Scientist: The target is a bacterial transcriptional coactivator p15 (PC4) C-terminal domain-containing protein, with this sequence: MPKPMTKQSPPPAPTKAQPIHEIRLGSVKAAIWENRSEHGTRFNVTLVRLYKDEDQWKSSDSFGRDDLLLLAKVADQVHSWICNQFQA

The starting nanobody, numbered sequentially rather than by an antibody scheme, is: QWQLVESGGGLVQAGGSLRLSCTASGFDVDVTLMGWYRQTAGNEREWVAFILDEDTIDYADSVKGRFTISRDNAKNTVYLQMNSLKPEDTAVYYCATLAVGPPGDGESYFYWGQGTPVTVSS

Predicted complex (target, then binder):
């Protein structure tokens, strides 16, 4: 069945590539991303702090003193999760 | 692929109650911010409630004391219990989550469901 000919659209609102897994402790969230290639699978991680600004929730890539130990704990759990993907 | 599916909307008389449901696929509702928004024609979406966990729940002033957000992690579902409904609660209700982009392009954005209409008649 021939495809209809489509004009290249402007970049849409993102196609919303999505992380493969997420881990959250309190206001600190990690999103884990998978990149597959012919050479294997790599994982990359976005770490953010969630906060409310007036009546809207936002994320930031900056962390205050009181968030840092929580960030460390999230990173540890993320590392463990990633390692488990190779052993399972 | 992520999906958010709202249900439970409908027509109800003022003073009545409805429970909205939002079932998520592709991610766990307990690891991210979940929220409810509503929209009337010609207006921007208005925040109603959010839940991050049982200790982090908040409501818009216009619904405090009447609406309750909750979640059932086993069903991967978030609820909005709406009591003492008023005609001004009439809107399309959307479930939403705050999504974070990939490394190097970590902009956040709201990921929305399709919406469930609620009409409160006087």
């Amino acid at each position: 069945m021939p495809k209809p000919m489509t004009k290249q659209s402007p970049p849409p609102a993102p196609t919303k590539a999505q992380p493969i897994h997420e881990i959250r402790l309190g206001s600190v969230k990690a999103a884990i991303w998978e990149n597959r290639s012919e050479h294997g699978t790599r994982f990359n991680v976005t770490l953010v702090r969630l906060y409310k600004d007036e009546d809207q929730w936002k994320s930031s890539d900056s962390f205050g003193r009181d968030d840092l130990l929580l960030l460390a704990k999230v990173a540890d759990q993320v590392h463990s999760w990633i390692c488990n993907q190779f052993q399972a | 692929q992520w999906q958010l599916v709202e249900s439970g909307g409908g027509l109800v008389q003022a003073g009545g109650s409805l429970r909205l449901s939002c079932t998520a696929s592709g991610f766990d509702v307990d690891v991210t911010l979940m929220g409810w928004y509503r929209q009337t024609a010609g207006n921007e979406r208005e925040w109603v409630a959010f839940i991050l966990d049982e200790d982090t729940i908040d409501y818009a002033d216009s619904v405090k004391g009447r609406f309750t957000i909750s979640r059932d992690n086993a069903k991967n579902t978030v609820y909005l219990q709406m009591n003492s409904l008023k005609p001004e609660d009439t809107a399309v209700y959307y479930c939403a989550t705050l999504a974070v982009g990939p490394p190097g392009d970590g902009e956040s954005y709201f990921y929305w469901g399709q919406g469930t209409p609620v009409t409160v008649s006087s």

Colleague: Every structure and outcome here comes from computed predictions, and none from measurement.

Scientist: What does T32→Q, in the binder's CDR1, do?

Colleague: It is predicted to be beneficial, and this design becomes the incumbent. Threonine hydrogen bonds to target K29, whereas glutamine bonds to both K29 and E22, probably helped by its longer reach. Binder V31 also gains a backbone hydrogen bond to target R24, while binder P103 loses contact with target V45.

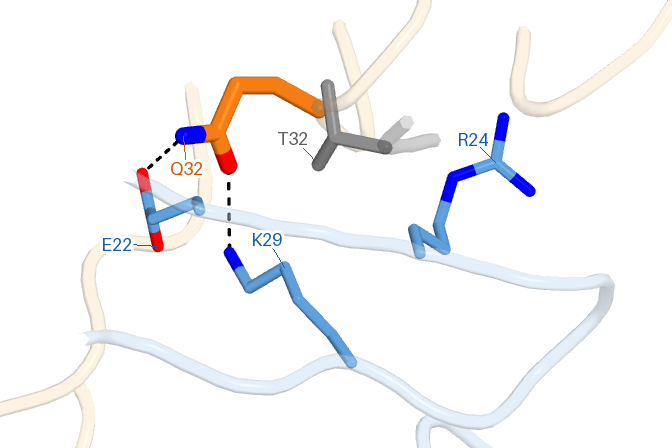
T32→Q is shown near target E22, R24 and K29, with the old side chain gray, the new one orange and target residues blue. The close-ups each come from a single predicted structure, whose polar contacts are dashed; the text goes by what most predictions agree on, which may be fewer bonds.

Scientist: What about V100→I, G106→E and F110→W together, in CDR3?

Colleague: Computed binding goes up, so all three carry forward. F110 only grazes target Q56 and W57, but the larger tryptophan rests against W57. Isoleucine at 100 keeps target T46 and V48 and trades A31 for K29. Neither residue at 106 makes a lasting contact. The aromatic packing is a plausible contributor, though this trial cannot separate the changes.

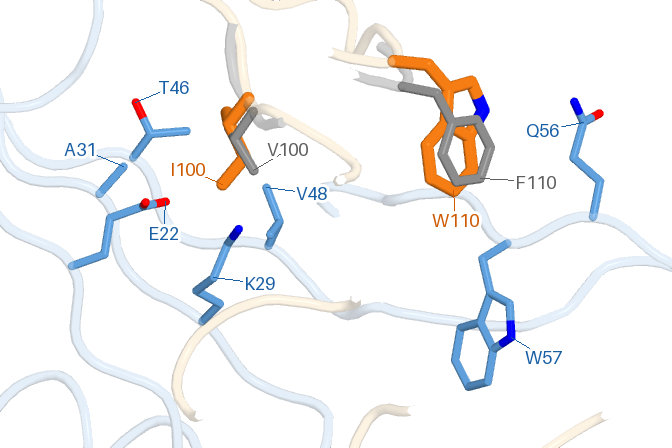
V100→I and F110→W are shown with target K29, A31, T46, V48, Q56 and W57.

Scientist: And D28→T and Q32→D in CDR1, with D105→S in CDR3?

Colleague: That design is predicted to bind much more weakly, and the incumbent stays. Aspartate at 32 forms a salt bridge with target K29, but puts a negative charge beside target E22, formerly a hydrogen bond partner. Serine at 105 gives up a salt bridge to target K16. Position 28 has no stable contact either way. Both the repulsion and the lost charge pair may matter.

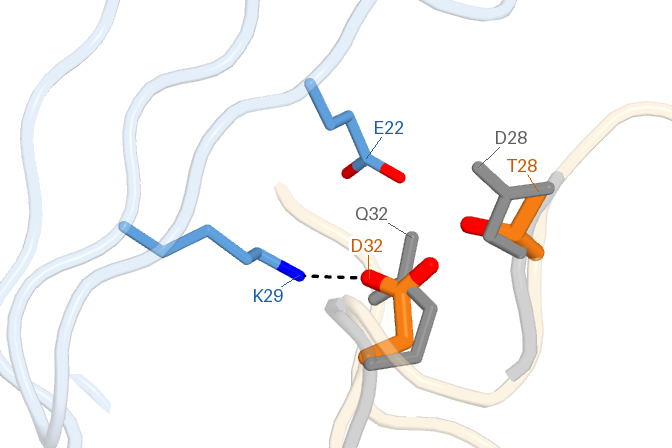
Q32→D and D28→T are shown with target E22 and K29.

Scientist: How does L33→H in CDR1 fare?

Colleague: It is predicted to be strongly deleterious and is dropped. Leucine lies against target W57, while the histidine design has no reliable modelled placement. A polar ring may be a poor substitute in that hydrophobic contact, but there are no new contacts to check this against.

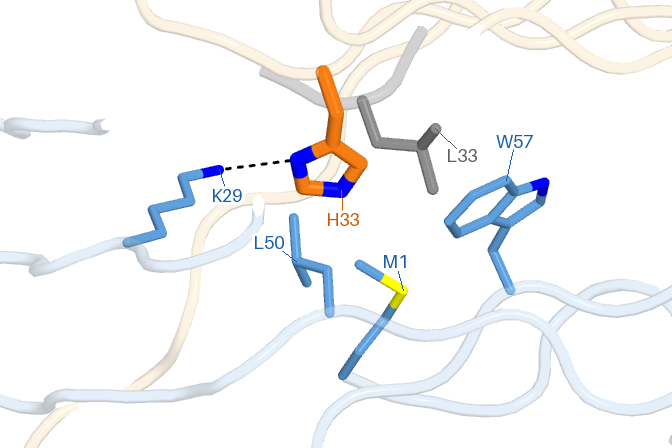
L33→H is shown with target K29, L50 and W57.

Scientist: What happens with L98→I, P102→T and Y109→A in CDR3?

Colleague: Computed binding falls sharply, so none is kept. In the incumbent, L98 sits against target W57 and K58, P102 against target K16 and W33, and Y109 against target K16. The variant's position is too uncertain to interpret. Altered branching, a freer backbone and the loss of an aromatic ring could each disturb the loop's fit.

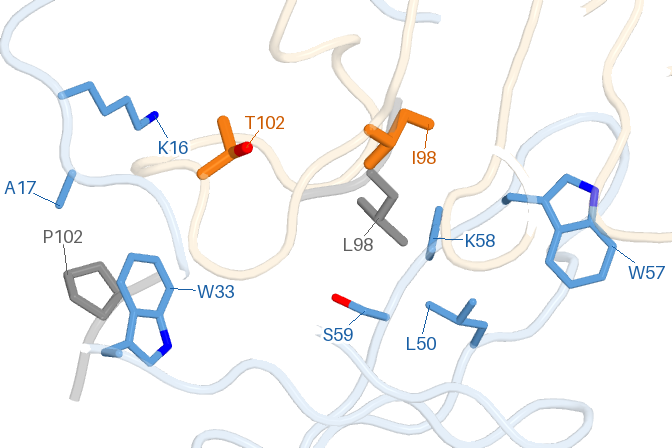
L98→I and P102→T are shown with target K16, W33, W57 and K58.

Scientist: And Y109→W alone?

Colleague: It is predicted to bind more weakly, and tyrosine stays. Either ring contacts target K16, but with tryptophan, binder D105 loses its salt bridge to that lysine. The bulkier ring may disrupt the arrangement there, at a cost that new contacts with target E22, N44 and T46 apparently do not repay.

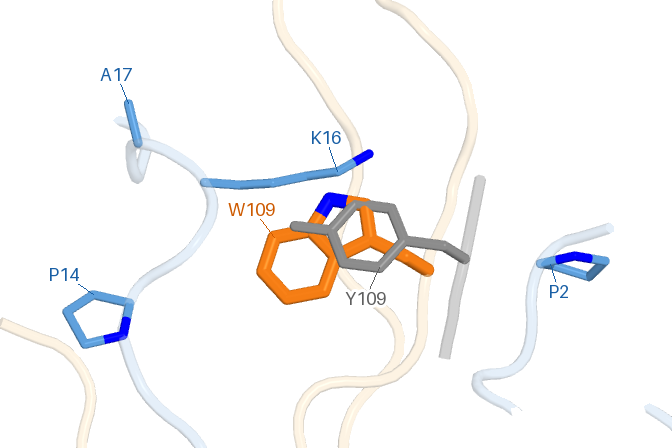
Y109→W is shown with target P14, K16 and A17.

Scientist: What about one change in each CDR: L33→F, F50→Y and P103→A?

Colleague: The set is predicted to be highly deleterious and is discarded. Binder L33 and F50 both touch target W57, and P103 touches target W33. The variant cannot be placed with confidence. Extra bulk and a new hydroxyl might crowd W57, though losing the proline could matter too.

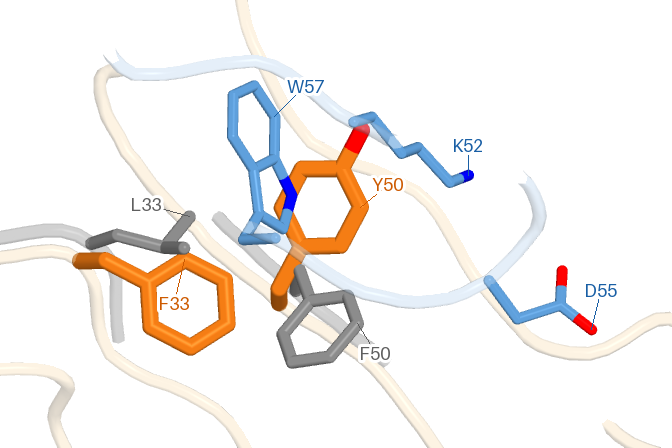
F50→Y and L33→F are shown with target K52, D55 and W57.

Scientist: And D53→W and T56→V in CDR2, with E107→D in CDR3?

Colleague: Computed binding goes far down, leaving the incumbent in place. There, D53 forms a salt bridge with target R24, T56 leans on target W57, and E107 has a backbone hydrogen bond to target K16. No dependable arrangement emerges for the variant. Tryptophan cannot replace the charge pairing with R24, which makes it a suspect, but its effect is not isolated.

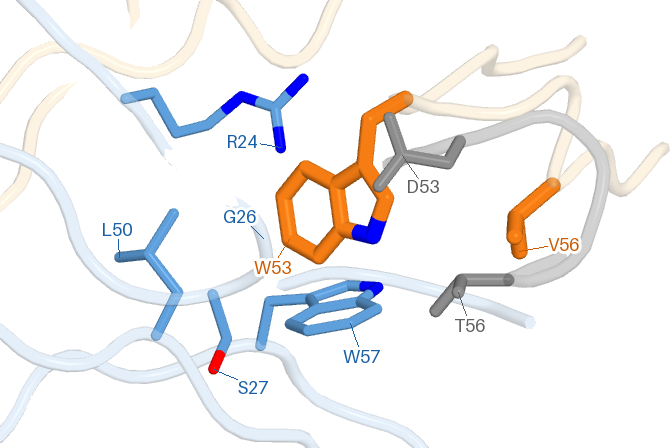
D53→W and T56→V are shown with target R24, L50 and W57.

Scientist: What does P102→A do by itself?

Colleague: It is predicted to be neutral, so proline remains. Proline touches target K16 and W33, and alanine keeps only W33. Neither the proline ring nor its contact with the lysine seems essential.

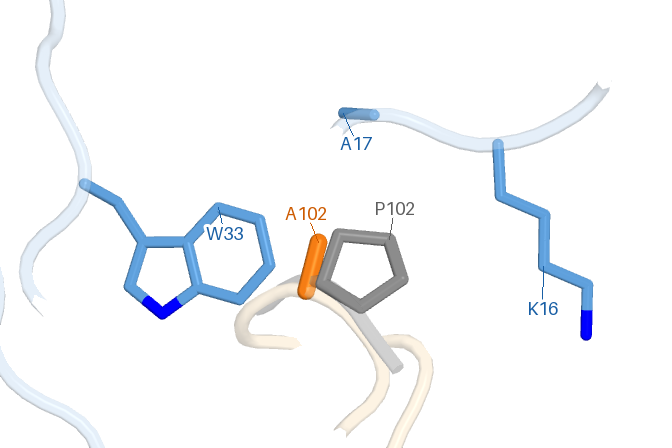
P102→A is shown with target K16, A17 and W33.

Scientist: And S108→Y, further along CDR3?

Colleague: Computed binding is about the same, and serine is retained. Its hydrogen bond to target S59 gives way to tyrosine packing against target K58 and S59, perhaps an even exchange.

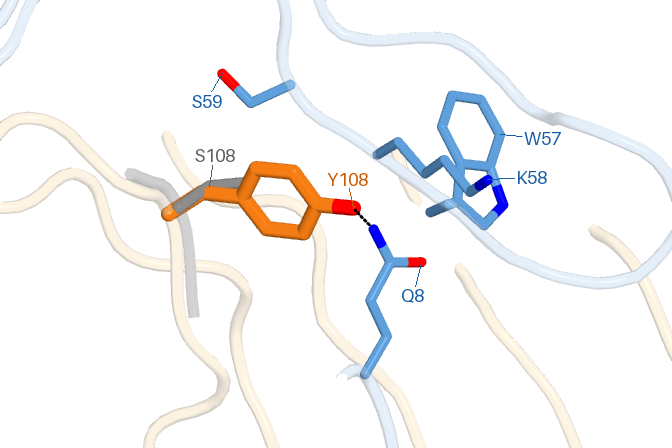
S108→Y is shown with target W57, K58 and S59.

Scientist: Back in CDR1, what about Q32→H?

Colleague: This design is predicted to bind more tightly and becomes the incumbent. Glutamine hydrogen bonds to target E22 and K29. Histidine bonds only to E22 here, but also packs against it. A rigid polar ring may fit this spot better than a flexible amide, without the repulsion that aspartate brings.

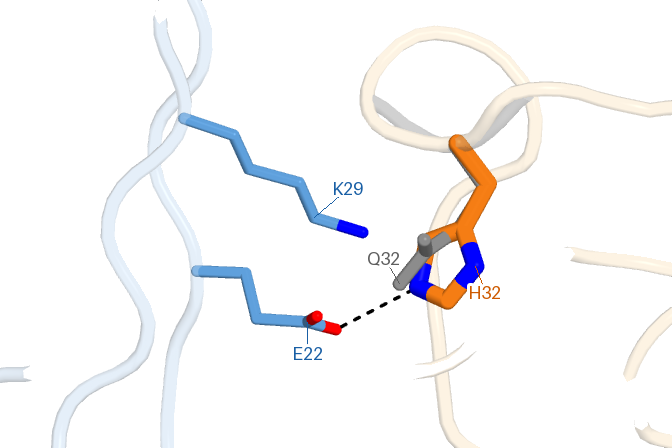
Q32→H is shown with target E22 and K29.

Scientist: What comes of D30→E in CDR1, with I100→V and E107→R in CDR3?

Colleague: Computed binding rises, and all three enter the incumbent. E107 scarcely reaches target K16, whereas arginine lies along target V48, S59, S60 and D61, forming a salt bridge with D61 and a hydrogen bond to the S59 backbone. Position 30 keeps its backbone hydrogen bond to target R24, and the restored valine touches the same residues as isoleucine. Binder H32 also gains a hydrogen bond to target K29. Arginine's length and positive charge offer the most visible explanation, but the gain belongs to the set.

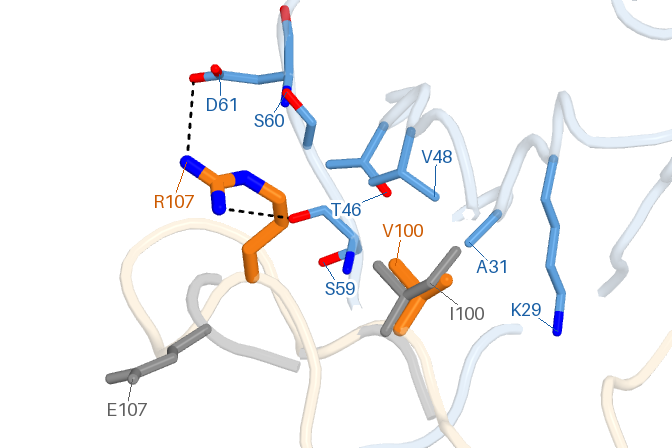
I100→V and E107→R are shown with target K29, T46, V48, S59, S60 and D61.

Scientist: How about V100→E, P102→V and P103→L?

Colleague: They are predicted to be strongly deleterious and are not kept. Glutamate gains a salt bridge to target K29 and a hydrogen bond to target S59, but loses valine's packing with target A31 and T46. Valine at 102 keeps target W33 but not K16, and leucine at 103 leaves W33 and merely brushes T46. Binder H32 and R107 lose contacts too. The new polar bonds seem unable to offset the wider loss of fit.

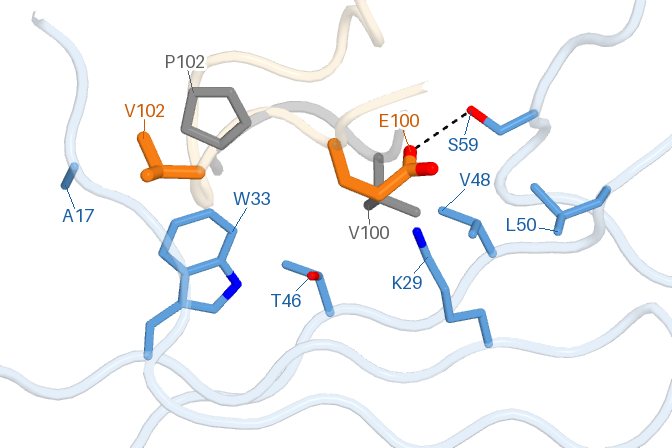
V100→E and P102→V are shown with target K29, W33, T46, V48 and S59.

Scientist: What does Y109→W do on the present incumbent?

Colleague: Computed binding goes down again, so Y109 stays. Tryptophan still touches target K16, but binder D105 loses its salt bridge and binder P102 its packing with that lysine, while contacts appear with target T46 and P12. The salt bridge disappears in both backgrounds, supporting the idea that the larger ring unsettles its neighbours.

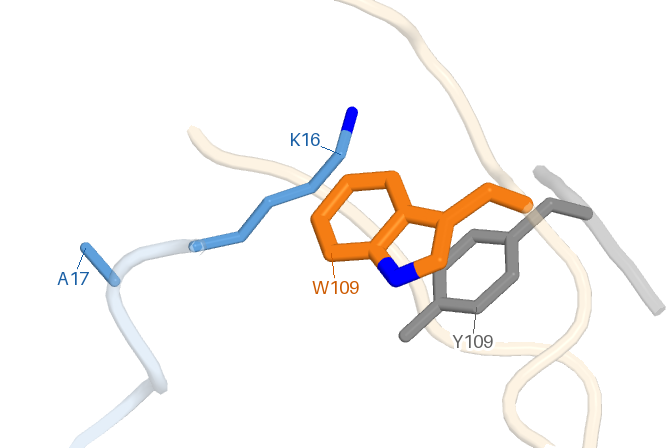
Y109→W is shown with target K16 and A17.

Scientist: And D105→E?

Colleague: The prediction is neutral, and aspartate remains. Glutamate loses the packing against target K16 but preserves the salt bridge, suggesting that charge matters more than length here.

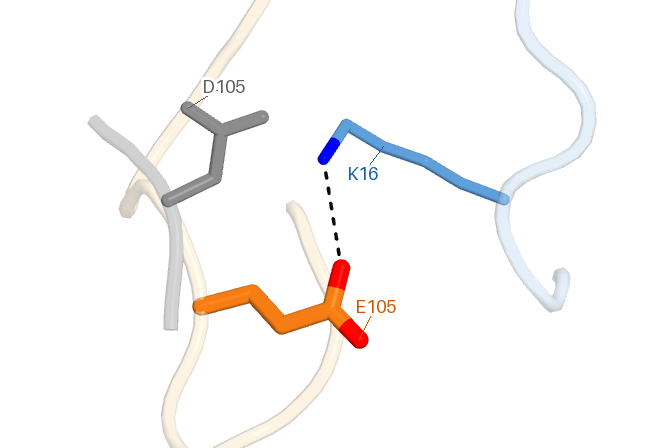
D105→E is shown with target K16.

Scientist: What about L33→W in CDR1?

Colleague: It is predicted to bind more weakly, so leucine is kept. Tryptophan leaves target W57 for target R24, S27, V28, K29, V48 and L50, and hydrogen bonds to the G26 backbone. Binder W47 picks up W57, but binder T56 loses it, binder L52 stops packing against R24, and binder H32 loses its bond to K29. The large ring seems to win its contacts by displacing better ones.

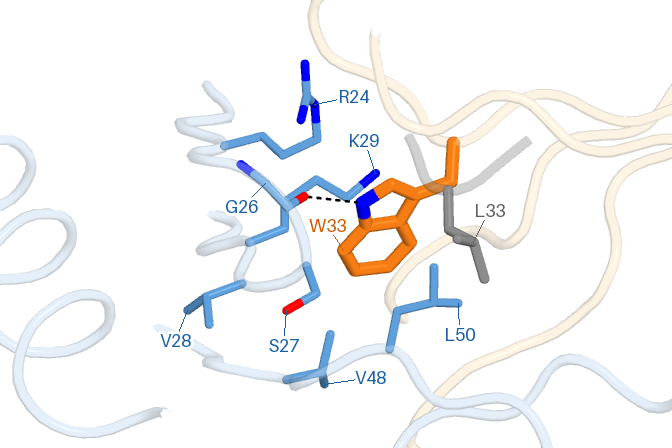
L33→W is shown with target R24, G26, S27, V28, K29, V48 and L50.

Scientist: Which design is best overall?

Colleague: The incumbent, which carries D30→E, T32→H, G106→E, E107→R and F110→W, with V100 restored. It is predicted to bind much more tightly than the start, with a confidently modelled interface: QWQLVESGGGLVQAGGSLRLSCTASGFDVEVHLMGWYRQTAGNEREWVAFILDEDTIDYADSVKGRFTISRDNAKNTVYLQMNSLKPEDTAVYYCATLAVGPPGDERSYWYWGQGTPVTVSS

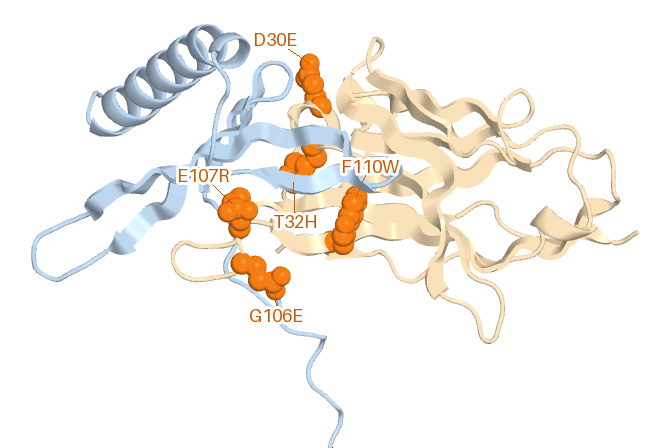
The whole final complex is shown with the target pale blue, the binder pale orange and side chains that differ from the start as orange spheres.

Scientist: So what does this target want from a binder?

Colleague: The predictions favor largely hydrophobic packing around target W57, supplied by binder L33, F50, L52, T56, L98 and W110. They also favor a compact nonpolar residue at binder 100 against target T46 and V48, and keeping binder P103 against target W33, though both readings rest on combined changes.

Around that packing, they favor matched polar partners. Histidine is the best residue tried at binder 32, facing target E22 and K29. In the best design, binder D53 pairs with target R24, binder D58 with target K52, and binder R107 with target D61. Target K16 is met by binder Y109, E106 and either acidic residue at 105. Binder 102 tolerates alanine, and 108 tolerates tyrosine.

The predictions disfavor histidine or tryptophan at binder 33 and tryptophan at 109. Less certainly, they disfavor acidic residues at 32 or 100 and removing the charge at 53 or 105. New contacts seem to offer little when they cost the ones their neighbours already make.